The target is an ankyrin repeat-containing protein from Leptolyngbya.

Target sequence: MSRFYNDVVVYDGQGNFQIYGYPTTVFPPTNFHTATWVAGWIYIIGNLGYLGDRTIGETPVYRLNCSTFAIEKVTTCGEALGWIHKHRAVLSHGQIHISGGKIWAIQQDKPTLVDHTEAYFLDLEQPCWHRVET

Starting binder: MKTIPVNQIIVDEDNEVIGTIKTDEVEVKDDDEIIIDPDRSQAFAHKYSDGSLRYYGVLLILQ

Computed backbone of the complex, before any changes:
């Protein structure tokens, strides 16, 4: 990976694409996230990001308005699952369920990417993270 | 050969979208590939015929 981009590609399902670029202060360079459609919004969850842009213990959450193309950061409550990428996201009953992937975490006194083995969901009404008890 | 238009989003001081302006185009040759990853809810890449890759941030698929 040599570059991450802060743009949105719109595909019409019939071979036509358009690219929309955003100011970095609105939407940072992002890759390996998930994008989940929810009632006119796309929730953009996770990011690998450039090394200096990663924050242990935070989970980046943005949402895209599919009508206006505005992007805003979503402030969530609860303890976030961490700086995650290459995860899966599934919408079910107004909740986005996150599993798998890797998180940026301290291991053996240094930051590294570790496998994510827990399940979380984001409740979208009052956006709060919940860890799934097993 | 096809082209993909590139547009810049223009926002006001409250981050409301007030317009777009076309700034560039991305050329897609017949031998290029477009890679969509639906399992991650749409990571997107353009694979050029020389094997190089450009990754994009978010993919929105219109239904």
């Amino acid at each position: 990976m040599s570059r991450f981009y802060n743009d949105v590609v719109v595909y019409d399902g019939q071979g036509n694409f358009q690219i929309y670029g955003y100011p970095t202060t609105v939407f940072p360079p992002t890759n390996f996230h998930t994008a989940t459609w929810v009632a006119g919004w796309i929730y953009i969850i996770g990011n690998l990001g450039y090394l200096g842009d990663r924050t242990i213990g935070e989970t980046p959450v943005y949402r895209l308005n599919c009508s206006t193309f505005a992007i805003e950061k979503v402030t969530t409550c609860g303890e976030a699952l961490g700086w995650i990428h290459k995860h899966r996201a599934v919408l079910s009953h107004g909740q986005i369920h996150i599993s798998g992937g890797k998180i940026w975490a301290i291991q053996q006194d240094k930051p590294t990417l570790v496998d994510h083995t827990e399940a979380y969901f984001l409740d979208l009404e009052q956006p709060c993270w919940h860890r799934v008890e097993t | 050969m096809k082209t993909i238009p590139v547009n810049q989003i223009i926002v006001d001081e409250d981050n409301e979208v007030i317009g777009t302006i076309k700034t560039d185009e991305v050329e897609v040759k017949d031998d290029d590939e477009i890679i969509i990853d639906p399992d991650r809810s749409q990571a997107f890449a353009h694979k050029y015929s020389d094997g190089s890759l450009r990754y994009y941030g978010v993919l929105l698929i219109l239904q």

All structures and outcomes here are computed rather than measured, with each effect judged from a predicted interface.

## Two loop positions

What happens when the binder gets glutamate in place of Arg40 and tyrosine in place of Gly57? Arg40 has no lasting target contact, while Gly57's backbone hydrogen-bonds to target Asp7 and His33.

The pair is predicted to be tolerated without gain, so the starting binder remains the parent sequence, the one each design builds on. Glu40 also lacks contacts, and Tyr57 trades the hydrogen bonds for packing against target Phe4 and Asn31, possibly an even exchange.

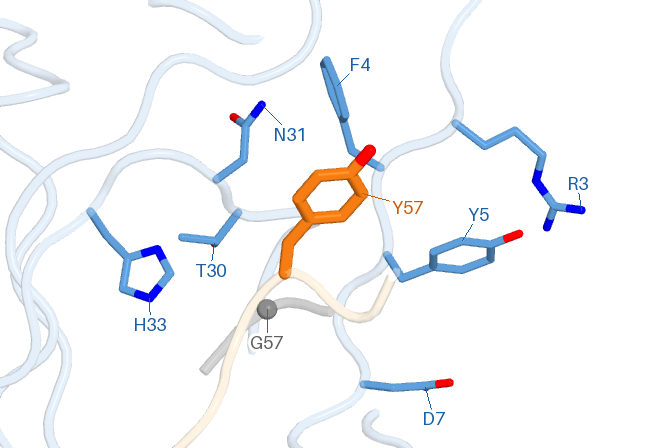
Tyrosine (orange) in place of Gly57 (gray), with target Phe4, Asp7, Asn31 and His33 in blue. These views use one predicted model apiece and draw its polar contacts as dashes; the text follows the consensus of the predictions, so the two can differ.

## A ring at 60

How does tyrosine fare in place of Leu60, which rests against target Val10, Ile42, Cys66 and Phe69?

It ranks about the same and is not kept. Tyr60 preserves those contacts and the backbone bonds to target Val9 and Tyr11, suggesting this hydrophobic patch accepts either side chain.

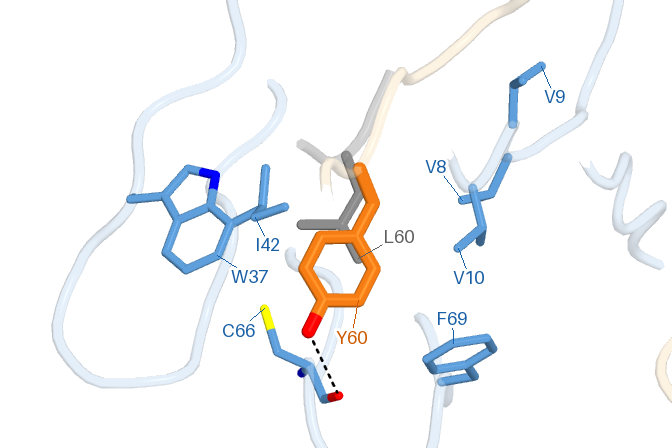
Tyrosine in place of Leu60, with target Val10, Ile42, Cys66 and Phe69.

## Positions 44 and 58

What about leucine in place of Phe44 plus tyrosine in place of Val58? Phe44 touches target Val9 and Phe17; Val58 touches target Phe27 and Ile44.

This design ranks worse. Leu44 loses contact, while Tyr58 keeps its backbone bonds but packs against target Val8, His33, Ala35 and Ile42 instead. Lost packing or added bulk could be responsible.

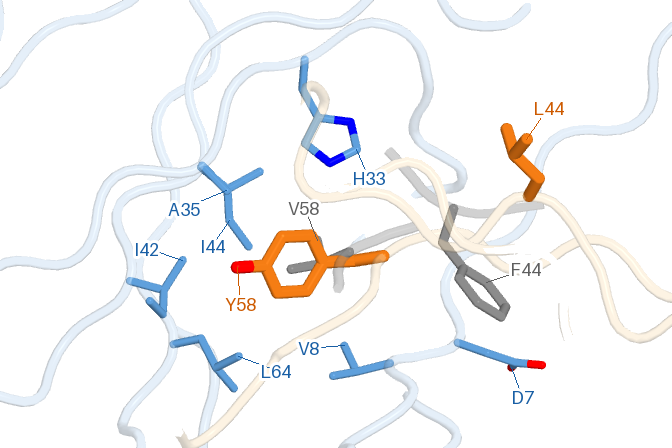
Tyrosine in place of Val58 and leucine in place of Phe44, with target Val8, His33, Ala35 and Ile42.

## More bulk at 45

Does isoleucine in place of Ala45, which has no stable target contact, matter?

The ranking is essentially unchanged, and the parent sequence stays. Ile45 makes no lasting contact either, and new backbone bonds from binder Leu53 to target Met1 and Arg3 bring no evident benefit.

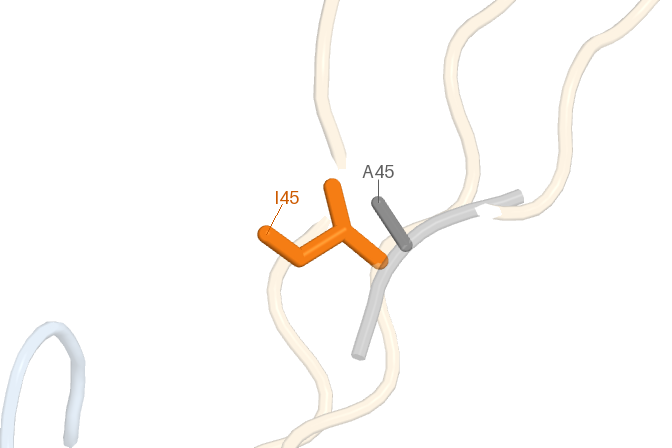
Isoleucine in place of Ala45, with no target residue close enough to show.

## The charge at 54

What does tyrosine do in place of Arg54, which touches target Tyr5 and forms a salt bridge with target Asp7?

It is predicted to be tolerated but is not adopted. Tyr54 lies against target Arg3 and Tyr5, which may offset the lost salt bridge.

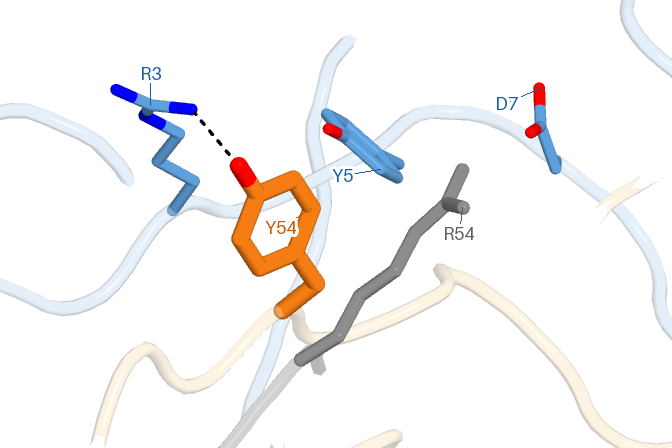
Tyrosine in place of Arg54, with target Arg3, Tyr5 and Asp7.

## Arginine at 36

How about arginine in place of Ile36, a strand residue resting on target Tyr11?

The substitution is predicted to be damaging. Arg36 has no consistent partner, so a long, charged side chain probably covers the aromatic ring less well than a compact hydrophobic one.

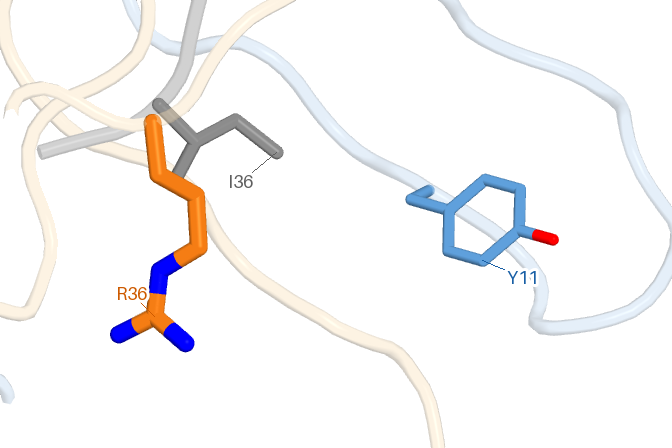
Arginine in place of Ile36, with target Tyr11.

## Glutamate at 55

What follows from glutamate in place of Tyr55, which only grazes target Arg3, Tyr5 and Asn31?

The design ranks better and becomes the parent sequence. Glu55 merely brushes target Tyr5 and Asn31, so the contacts do not explain the gain.

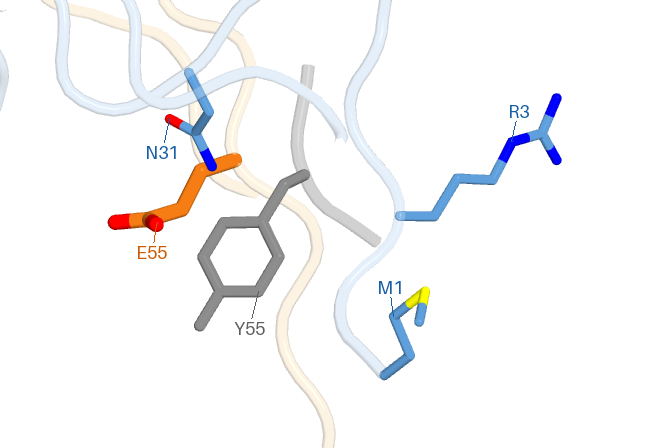
Glutamate in place of Tyr55, with target Met1, Arg3 and Asn31.

## Glutamate at 44

And glutamate in place of Phe44, whose ring lies against target Val9 and Phe17?

This ranks far worse. Glu44 holds neither contact, and binder Ser41 loses its packing against target Ala35. A charged group likely suits these nonpolar neighbors poorly.

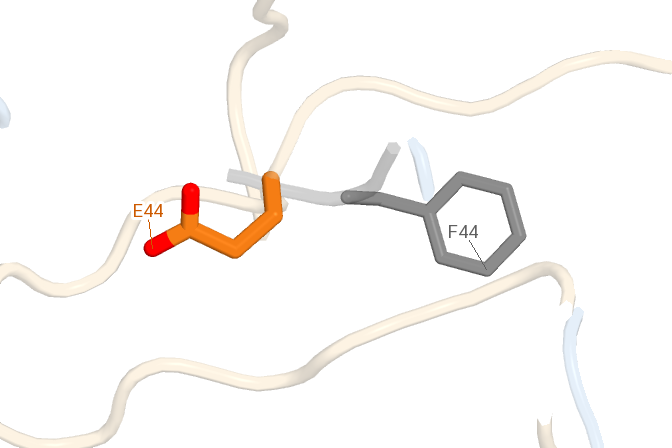
Glutamate in place of Phe44, with the old binder overlaid on the new pose and no target residue near enough to show.

## Valine at 41

What changes with valine in place of Ser41, which sits against target Ala35?

The design ranks worse. Val41 still touches that alanine, and binder Val11 and Asn15 gain contact with target Val26, leaving no clear explanation for the drop.

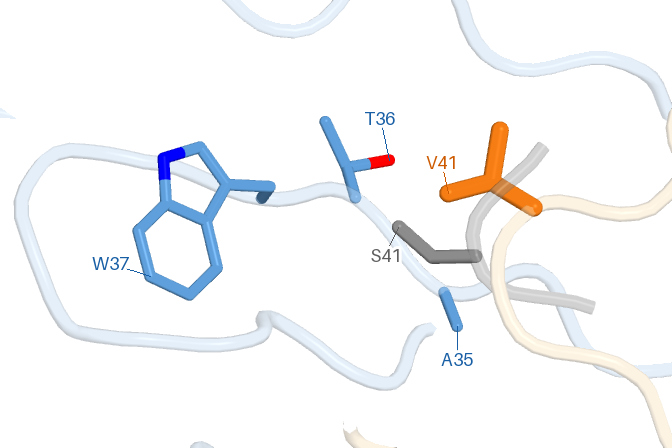
Valine in place of Ser41, with target Ala35, Thr36 and Trp37.

## A shorter side chain at 61

Does valine in place of Ile61, a neighbor of target Tyr11, make a difference?

It is predicted to be tolerated, and the parent sequence stands. Binder Ile36 loses touch with target Phe17, but Val61 still reaches the tyrosine, so isoleucine's extra carbon appears dispensable.

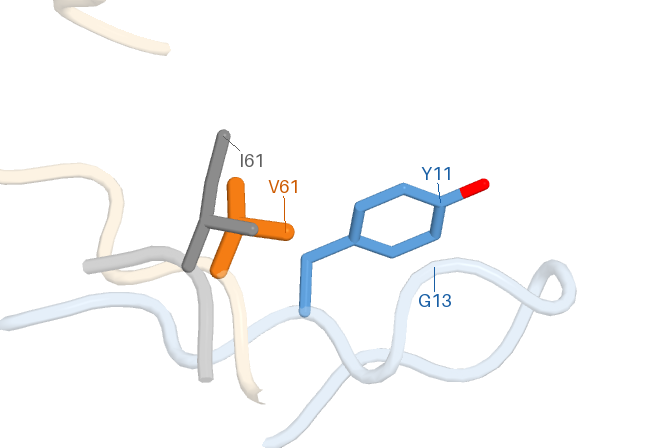
Valine in place of Ile61, with target Tyr11 and Gly13.

## Isoleucine at 55

What about isoleucine in place of Glu55, which lightly touches target Tyr5 and Asn31?

The prediction is strongly damaging, so glutamate stays. Ile55 only skims target Ser2 through Tyr5. Contacts explain little, but glutamate outranking both tyrosine and isoleucine suggests a preference for polarity or negative charge here.

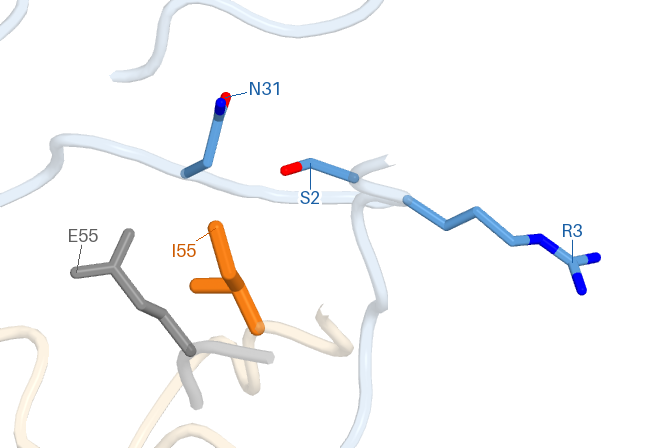
Isoleucine in place of Glu55, with target Ser2, Arg3 and Asn31.

## Leucine at 58

How does leucine fare in place of Val58, which now packs against target Val8 and Ile44 and pairs with target Val9's backbone?

It ranks worse. Leu58 loses the packing and the backbone bond, retaining only a glancing contact with target Val9. Compact, strand-favoring valine probably fits this spot better.

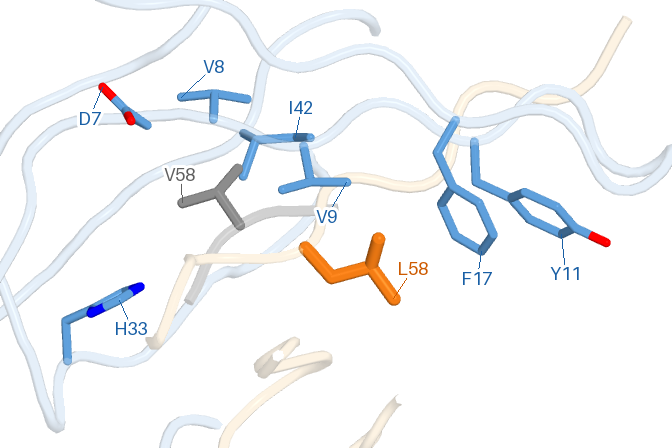
Leucine in place of Val58, with target Val8, Val9 and Ile42.

## Proline at 57

What does proline do in place of Gly57, a loop residue whose backbone hydrogen-bonds to target His33?

It is predicted to be advantageous and joins the parent sequence. Pro57 keeps that bond and nestles against target Tyr5, Asn6, Phe27 and Thr30. Its ring likely fills space that glycine leaves empty while stiffening the loop.

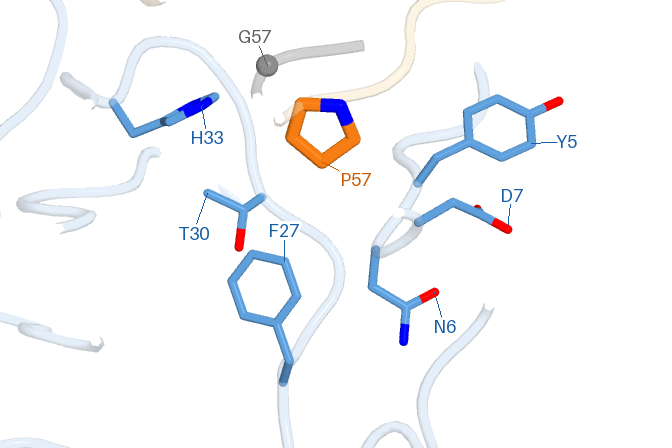
Proline in place of Gly57, with target Tyr5, Asn6, Phe27, Thr30 and His33.

## Positions 45 and 60

What if isoleucine in place of Ala45 accompanies tyrosine in place of Leu60? Ala45 lacks lasting contacts; Leu60 touches target Val10, Ile42, Leu64, Cys66 and Phe69.

The design ranks better, and both substitutions carry forward. Ile45 remains without a partner, Tyr60 keeps its backbone bonds and touches target Ile42, Cys66 and Phe69, and binder Lys2 gains a hydrogen bond to target Gly15's backbone. Each substitution is neutral alone in the starting binder, so the gain may depend on their combination or on the newer parent sequence.

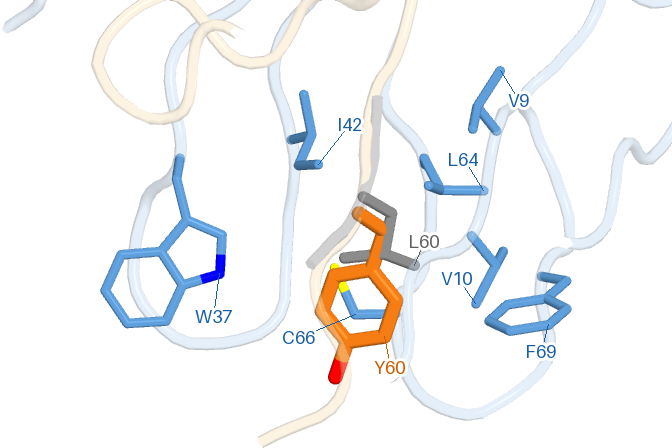
Tyrosine in place of Leu60, with target Ile42, Leu64, Cys66 and Phe69.

## Isoleucine at 15

What happens with isoleucine in place of Asn15, a loop residue touching target Val26?

This ranks far worse, and the binder cannot be placed reliably, leaving no contacts to interpret. Asparagine may allow a loop shape that branched isoleucine resists.

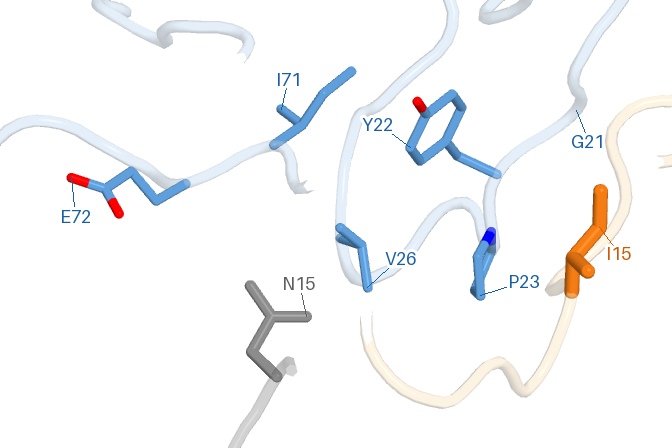
Isoleucine in place of Asn15, overlaid on the parent sequence's pose, with target Tyr22, Pro23 and Val26.

## Positions 15 and 57

How about methionine in place of Asn15 with alanine in place of Pro57? Asn15 meets target Val26; Pro57 meets target Tyr5, Asn6, Phe27, Thr30 and His33.

The pair is predicted to be highly damaging. Met15 retains its contact. Ala57 makes backbone bonds to target Asp7 and His33 but packs only against target Phe27, which binder Val58 no longer touches. Losing proline's packing is a plausible cause, though methionine could also be responsible.

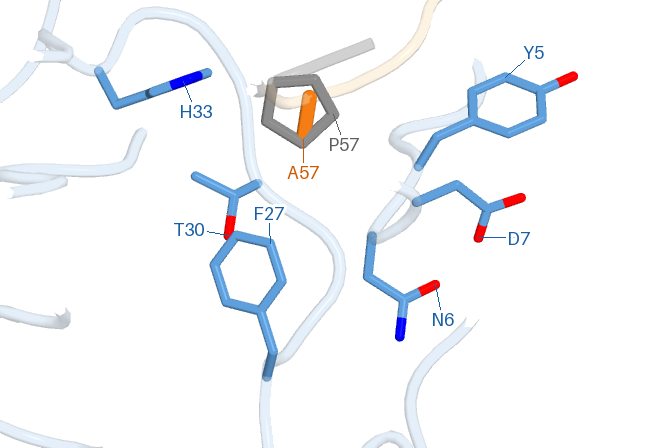
Alanine in place of Pro57, with target Tyr5, Asp7, Phe27 and His33.

## Rings at 5 and 17

What comes of phenylalanine in place of Pro5 and tyrosine in place of Val17? Pro5 rests on target Gln18, and Val17 on target Ala70.

The design ranks far worse. Phe5 keeps a backbone bond to target Ile19 but leaves the glutamine, Tyr17 touches target Thr68 and Ala70, and binder Val58 loses target Ile42. Either ring might disturb the fit.

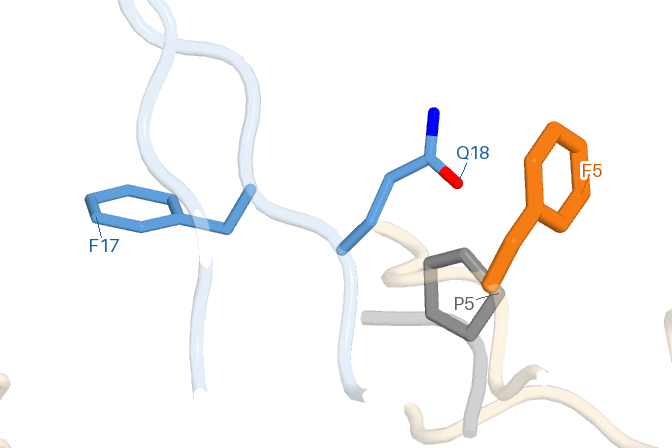
Phenylalanine in place of Pro5, with target Phe17 and Gln18.

## What this target wants

The best design carries Ile45, Glu55, Pro57 and Tyr60, has a confidently predicted interface and ranks far better than the start: MKTIPVNQIIVDEDNEVIGTIKTDEVEVKDDDEIIIDPDRSQAFIHKYSDGSLREYPVLYILQ

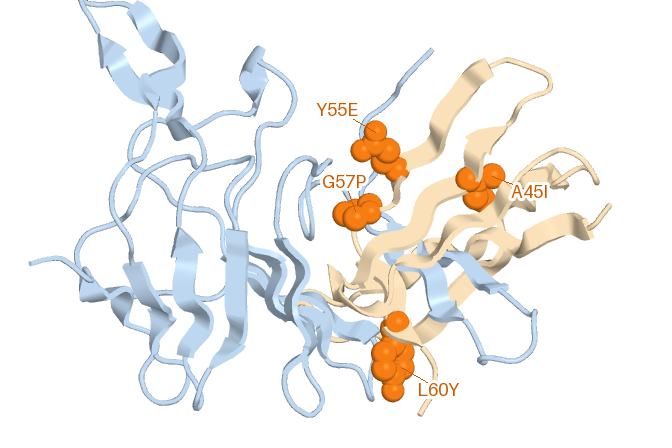
The final complex, with the target pale blue, the binder pale orange and the substituted side chains as orange spheres.

The predictions favor backbone pairing along two stretches: binder residues 5, 7 and 9 with target Ile19 and Gly21, and binder residues 58, 60 and 62 with target Val9 and Tyr11.

For binder side chains, they favor proline at 57, compact valine at 58, hydrophobic isoleucine at 36, and tyrosine at 60 together with isoleucine at 45. Glutamate is preferred at 55 despite minimal contact. Position 54 accepts arginine or tyrosine, and 61 isoleucine or valine.

They also favor keeping binder Asn15, Ser41 and Phe44, although Phe44 shows no lasting contact in the final complex. The changes they discourage are arginine at 36, glutamate at 44, isoleucine at 15 or 55, extra bulk at 41 or 58, and paired aromatic rings at 5 and 17.